# Mutating a nanobody against the Clp protease proteolytic subunit

The target is the ATP-dependent Clp protease proteolytic subunit from Alphaproteobacteria.

Target sequence: MTLYMKLGGREAIMQAMPHLKARLEQDPCFDVSSFLPEFEHSDDLTEFLIFLAGGAPIYDGKPVSDLLAPICTCNSIYERFVDHLVAVIFNGAPAPGDEADLRDLMDRLRPHVLARKPVARARDYSIQPEAVCI

Starting nanobody, numbered sequentially rather than by an antibody scheme: QVQLQESGGGLVQAGGSLRLSCAASGSTDNIEQNGWYRQAPGKEREFVAGIYGDVIEQYADSVKGRFTISRDNDTVYLQMNSLKPEDTAVYYCAAHTPVDRGSSQSLDYWGQGTQVTVSS

Structure prediction before any mutation:
């Protein structure tokens, strides 16, 4: 059984996206201008999550590094983004193996995303103490 | 403006192994996703394996645990182990790339195919 089926398929992933957006809007560590276009003008993040979970063999949207690098500027912000995603993507409490599978997939993506530095930011949060975004 | 060339096909006995290669040339910088597909006579082309960003692999259920996709620079590999007569097909490599960076539109490129024949 794929992670996609365990999440509740396409409809469940689509229904989680407004909740993810709301969590990012309420978290002062995230810049609204960095993620709002991907929620308002594109389905690419939704389609990428469907692909990542095993719901499609092909993802043909914009490269995931272009989606996530503006949002996730350093390791601590990346981890915080994954925490928000985990909080919304499961219906109810996740099975321990299912959460671990999603976190493992996101961990494999991390170097692919963080190797691309965002052009629009003047400072990297990796210079600041880890607690700056708490 | 991407050209794909498969190699490594051939005849092998059931239980044997083959390693297919797919070399990409041309404008390869924007290739984020590669795949292997196969077509047996009288059947539709079917997905076998895919790789995204050199890190996320996906497999058809019929080949899980037996086949491994990998990518090294502009070459994509398919290691095929424990081959069965049902794996007999022409194998095609594919590249899926956005029209430009930042675009949701994409182009598909296909190789010419390499024959894999598994004898019982």
């Amino acid at each position: 059984m794929t992670l996609y089926m365990k999440l509740g398929g396409r409809e469940a992933i689509m229904q989680a996206m407004p909740h993810l957006k709301a969590r990012l809007e309420q978290d002062p560590c995230f810049d609204v201008s960095s993620f709002l276009p991907e929620f308002e003008h594109s389905d690419d993040l939704t389609e990428f999550l469907i692909f990542l979970a095993g719901g499609a063999p092909i993802y043909d949207g914009k490269p995931v590094s272009d989606l996530l690098a503006p949002i996730c500027t350093c390791n601590s912000i990346y981890e915080r983004f994954v925490d928000h995603l985990v909080a919304v993507i499961f219906n109810g409490a996740p099975a321990p193996g299912d959460e671990a599978d999603l976190r493992d997939l996101m961990d494999r993506l991390r170097p692919h995303v963080l190797a691309r530095k965002p052009v629009a930011r003047a400072r990297d949060y990796s210079i600041q103490p880890e607690a700056v975004c708490i | 403006q991407v050209q794909l060339q498969e190699s490594g096909g051939g005849l092998v006995q059931a239980g044997g192994s083959l390693r297919l290669s797919c070399a990409a040339s041309g404008s390869t910088d924007n290739i984020e996703q590669n795949g292997w597909y196969r077509q047996a006579p009288g059947k539709e082309r079917e997905f076998v394996a895919g790789i995204y960003g050199d890190v996320i692999e996906q497999y058809a259920d019929s080949v899980k645990g037996r086949f491994t996709i990998s990518r090294d620079n502009d070459t994509v590999y398919l290691q095929m182990n424990s081959l069965k007569p049902e794996d007999t097909a022409v194998y095609y490599c594919a590249a899926h790339t956005p029209v430009d960076r930042g675009s949701s539109q994409s182009l598909d490129y296909w190789g010419q195919g390499t024959q894999v024949t598994v004898s019982s």

All structures and binding outcomes here are computed, and none has been checked by experiment.

## Y52L/V55I/P98I

Q: With the starting nanobody as the reference, what do these aliphatic replacements in CDR2 and CDR3 do?

A: The mutant is expected to be a far weaker binder. In the reference, Tyr52 lies against target Phe48, Phe51, Tyr59 and Val64, Val55 grazes target Arg108 and Leu109, and Pro98 rests on target Pro63. The mutant cannot be placed reliably, so no particular contact can be blamed.

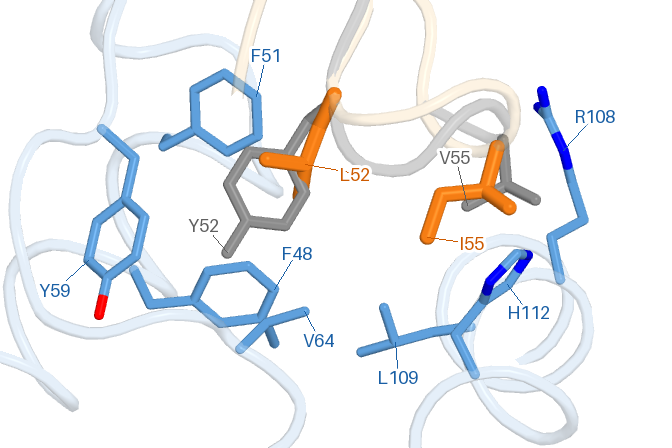
Y52L and V55I near target Phe51, Tyr59 and Leu109, with old side chains gray, new ones orange and target residues blue. Throughout, dashed lines are the polar contacts of just the one model drawn; the discussion ignores those that don't recur across predictions.

## E32I/G102D

Q: What if CDR1 loses a negative charge and CDR3 gains one?

A: A weaker binder is predicted. Binder Glu32 touches target Pro63 and hydrogen-bonds to target His112, whereas neither new residue holds a lasting contact. Asp102 also replaces a glycine near the target's acidic Asp66, so either mutation could be costly.

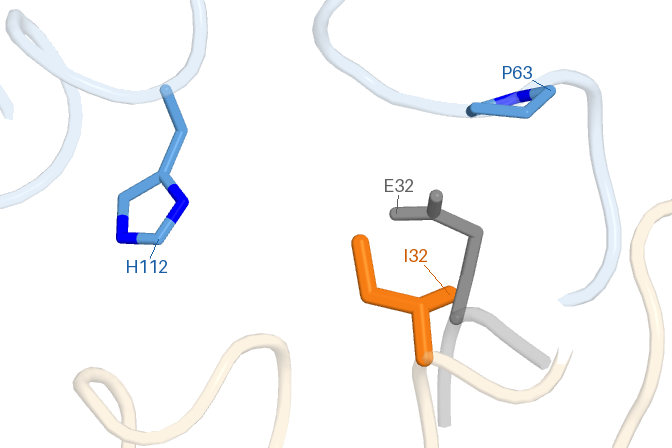
E32I with target Pro63 and His112.

## G53L/S106N

Q: How does a leucine in place of a CDR2 glycine fare, alongside an asparagine in CDR3?

A: This mutant is expected to be a stronger binder and becomes the reference. Where Gly53 only grazes target His112, Leu53 leans on it and hydrogen-bonds to it through the backbone, replacing the bond from binder Glu32. Binder Val55 now engages target Arg108 and Leu109, and binder Ile56 reaches target Phe48. Position 106 stays marginal, which suggests a better seated CDR2, though the mutations are not tested separately.

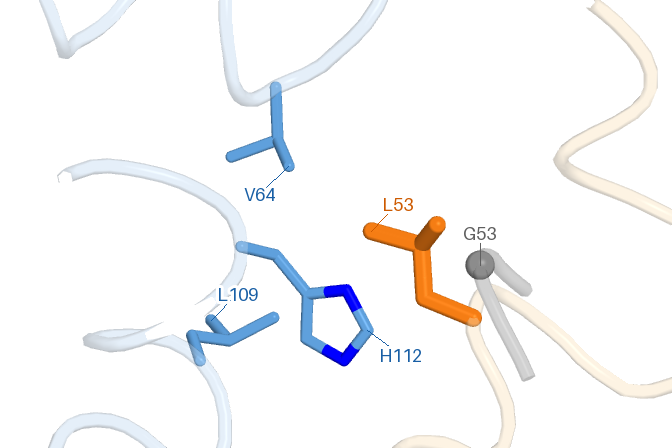
G53L with target Val64, Leu109 and His112.

## E32Q

Q: Does the charge at CDR1 position 32 matter?

A: Predicted binding is about the same, and the reference stays. Glu32 by now only skims target Pro63, Val64 and Ser65, while Gln32 settles on Pro63. The hydrogen bond to target His112 passes from binder Leu53 to Asp54. The charge seems dispensable.

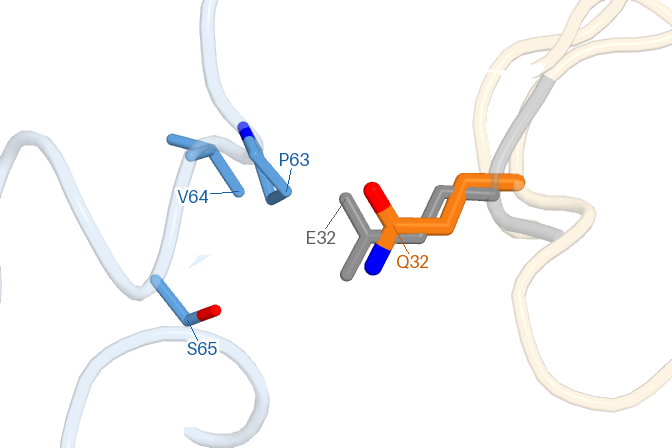
E32Q with target Pro63, Val64 and Ser65.

## I56K

Q: What happens when a hydrophobic CDR2 residue becomes lysine?

A: The mutant is expected to bind about as well and is not kept. Ile56 touches target Phe48, Phe51 and Leu52, of which Lys56 retains only Leu52. Binder Tyr52 loses contacts too, but new hydrogen bonds from binder Asp54 and His96 to target His112 and Asp60 may compensate.

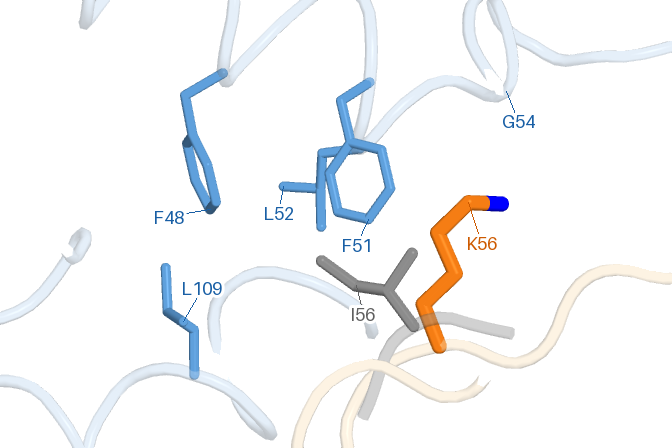
I56K with target Phe48, Phe51 and Leu52.

## L53W/V55I

Q: What does extra bulk do where CDR2 meets the target helix bearing Arg108 and His112?

A: It gives a much weaker predicted binder. Trp53 still touches target His112 but lacks Leu53's backbone hydrogen bond, and Ile55 keeps target Arg108 while losing Leu109. Binder Tyr52 also gives up target Tyr59 and its bond to the Val64 backbone. Together, the larger side chains may shift the loop.

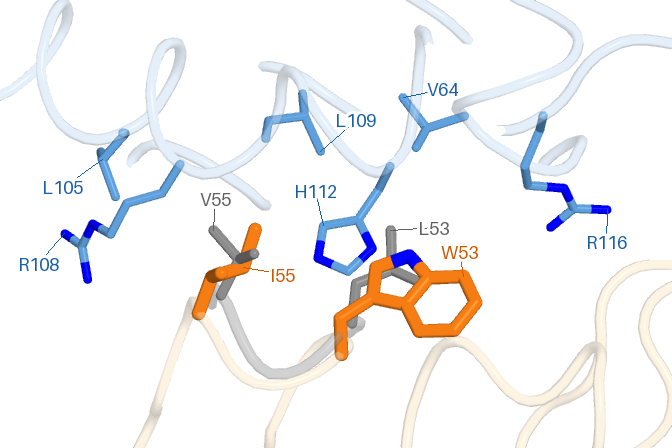
L53W and V55I with target Arg108, Leu109 and His112.

## Y52L/Q58G

Q: And if CDR2 side chains shrink instead?

A: This is expected to be a weaker binder. Binder Leu52 keeps target Phe51, Tyr59 and Val64 but loses Phe48 and the tyrosine's hydrogen bond. Gln58 rests on target Phe51 and Pro57 and bonds to the backbone of Phe51 and Ala56, while glycine merely brushes Pro57. Losing that anchor is a plausible cause, though it is not isolated.

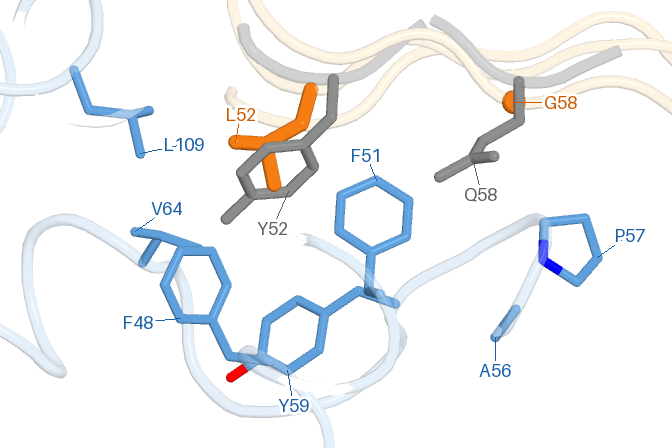
Y52L and Q58G with target Phe51, Pro57, Tyr59 and Val64.

## R101F/G102Y

Q: How do neighboring aromatic rings in CDR3 perform?

A: The prediction is for weaker binding. Binder Arg101 forms a salt bridge with target Asp66, and the backbone of binder Gly102 hydrogen-bonds to the same residue. Neither ring finds a stable partner, so polar contacts appear to be surrendered for nothing.

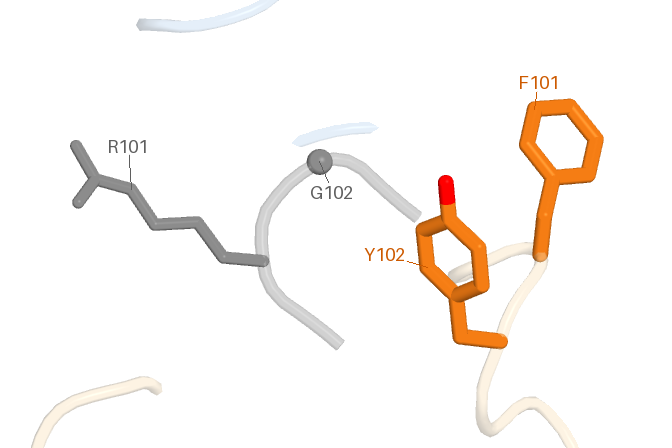
R101F and G102Y, with the old binder laid onto the new pose and no target residue near enough to draw.

## Q33W

Q: What comes of replacing CDR1's Gln33 with tryptophan?

A: The mutant is expected to be a weaker binder. Both side chains touch target Ile58, but only glutamine bonds to the backbone of target Tyr59. Its slim amide probably suits this exposed backbone better than a bulky ring does.

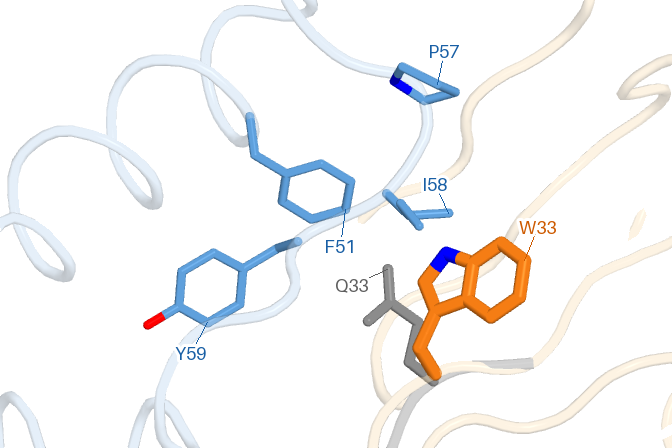
Q33W with target Pro57, Ile58 and Tyr59.

## V55W/G102A/N106Q

Q: What about tryptophan at CDR2 position 55, with modest changes in CDR3?

A: Expected binding is essentially unchanged, so the reference stands. Trp55 extends valine's reach from target Arg108 and Leu109 to Leu105 and His112, hydrogen-bonding to the histidine. However, the binder's backbone bonds to target Arg108, His112 and Asp66 disappear, and neither Ala102 nor Gln106 holds the target. Gains and losses may cancel.

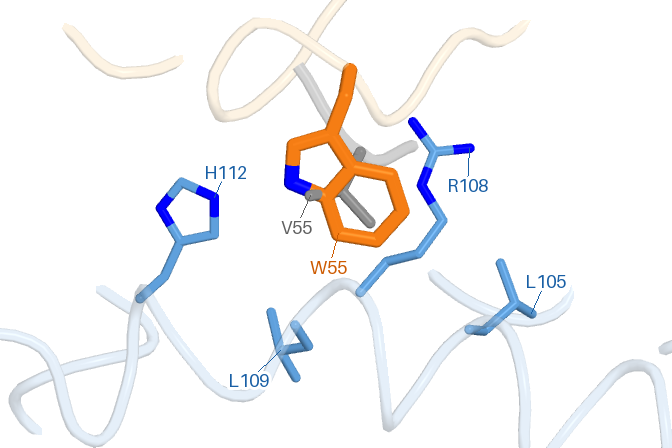
V55W with target Leu105, Arg108, Leu109 and His112.

## E32F/Y52L/H96R

Q: How does Y52L fare when joined by a CDR1 phenylalanine and a CDR3 arginine?

A: A stronger binder is expected, and all three mutations enter the reference. Phe32 replaces glutamate's glancing contacts with packing on target Tyr59 and Pro63. Where His96 hardly reaches target Ile58, Arg96 bonds to the target's Tyr59 backbone and forms a salt bridge with its Asp60.

Binder Leu52 again keeps target Phe51, Tyr59 and Val64 while losing Phe48 and the hydrogen bond. The gain plausibly comes from the firmer hold on the target loop, with the leucine simply tolerated.

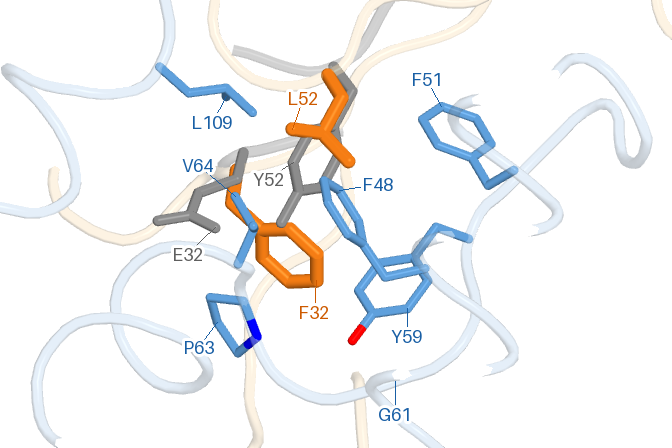
Y52L and E32F with target Phe51, Tyr59, Pro63 and Val64.

## F32L/Q58N/Q105R

Q: What follows from trimming binder positions 32 and 58 and adding a CDR3 arginine?

A: Predicted binding is far weaker. Leu32 retains target Pro63 but not Tyr59. The shorter Asn58 abandons target Phe51 and bonds to the Pro57 backbone instead, while binder position 105 has no regular partner before or after. Reduced reach at either trimmed position could explain the drop.

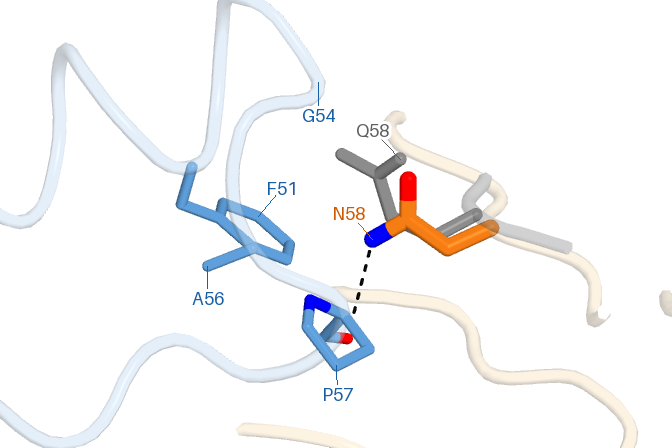
Q58N with target Phe51, Ala56 and Pro57.

## I56V

Q: Does removing one carbon from CDR2's Ile56 make a difference?

A: The mutant is expected to be a comparable binder, and isoleucine stays. Val56 holds target Phe51 and Leu52 but lets go of Phe48 and Leu109. As with lysine, this position appears forgiving.

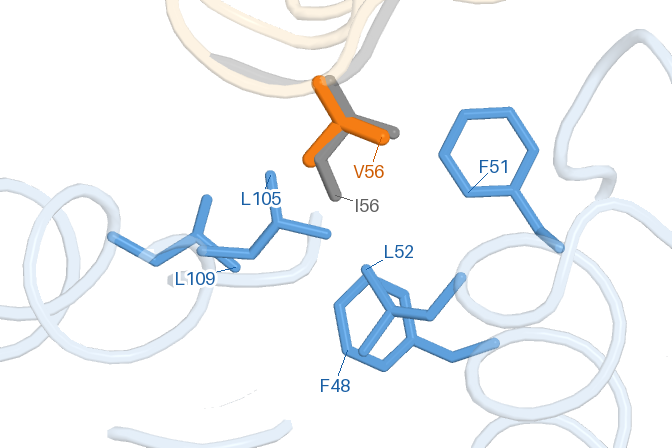
I56V with target Phe48, Phe51, Leu52 and Leu109.

## Q58R

Q: What does a longer, positively charged side chain do at CDR2 position 58?

A: It is expected to make a stronger binder, which becomes the reference. Arg58 preserves glutamine's contacts with target Phe51 and Pro57 and adds a hydrogen bond to the backbone of target Leu52. Its guanidinium group likely suits the carbonyls exposed at this helix end. Binder Phe32 and Phe47 gain target Lys62 and Ile58, respectively, although binder Ile56 loses some packing.

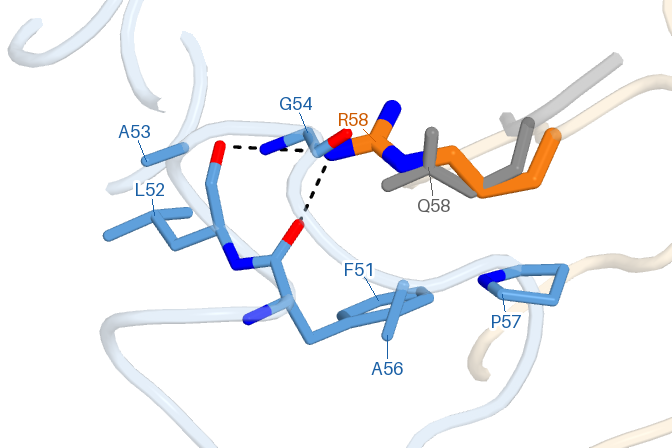
Q58R with target Phe51, Leu52 and Pro57.

## R96Y/P98L

Q: How does CDR3 respond to tyrosine at 96 and leucine at 98?

A: The result is expected to be a much weaker binder. Tyr96 touches target Ile58 but forfeits the Asp60 salt bridge and the Tyr59 backbone bond. Leu98 adds target Lys62 to proline's contact with Pro63, yet binder Phe32 and Leu52 both lose packing. The missing charge, a loop loosened without proline, or both may be responsible.

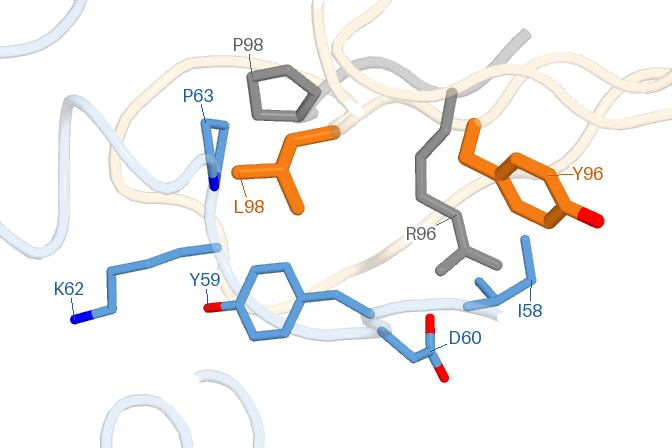
R96Y and P98L with target Ile58, Tyr59, Asp60 and Pro63.

## S103Q

Q: What does lengthening CDR3's Ser103 to glutamine do?

A: Predicted binding stays level, and the mutation is not kept. Serine just skims target Lys62 and Pro63, and glutamine skims only Lys62, so this position seems peripheral.

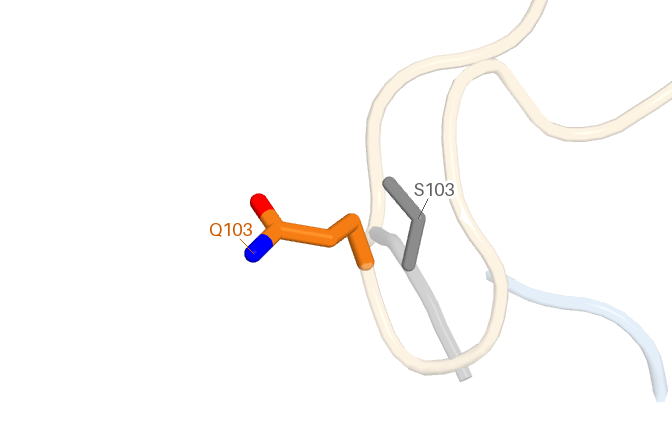
S103Q, with no target residue near enough to draw.

## E32F/Y52L/G53L/Q58R/H96R/S106N

The best design combines these mutations. Its interface is modelled with confidence, and it is expected to be a far stronger binder than the starting nanobody.

Final sequence: QVQLQESGGGLVQAGGSLRLSCAASGSTDNIFQNGWYRQAPGKEREFVAGILLDVIERYADSVKGRFTISRDNDTVYLQMNSLKPEDTAVYYCAARTPVDRGSSQNLDYWGQGTQVTVSS

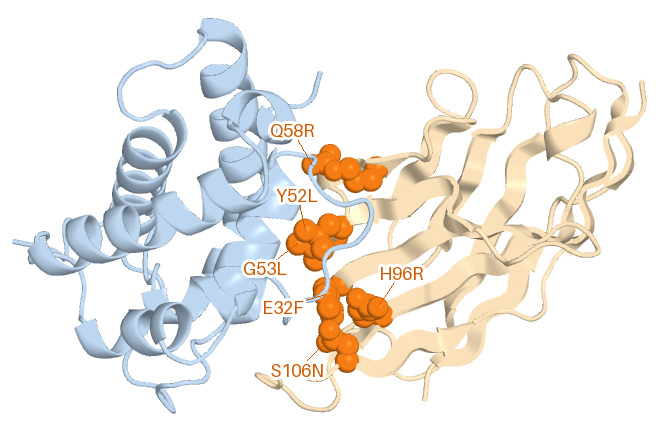
The final complex, with the target pale blue, the binder pale orange and side chains that differ from the start as orange spheres.

## What this target wants from a binder

The predictions favor hydrogen-bond donors that reach the target's exposed backbone. Binder Arg58 serves target Phe51 and Leu52, while binder Gln33 and Arg96 serve target Tyr59, with Arg96 also pairing with target Asp60. Single mutations support the choices at 33 and 58, whereas the case for 96 rests on combinations.

Around these bonds, they favor hydrophobic packing: an aromatic ring at binder position 32 against target Tyr59 and Pro63, leucine or tyrosine at 52 against target Phe51 and Val64, and moderately sized Leu53 and Val55 along the target helix from Arg108 to His112. Binder positions 56 and 103 accept the substitutions tried.

They disfavor tryptophan at binder position 33, along with combinations that shorten 58, enlarge 53 and 55 together, put aromatics at 101 and 102, or replace Arg96 and Pro98. Added bulk is best avoided where it costs a hydrogen bond or salt bridge and brings little in return.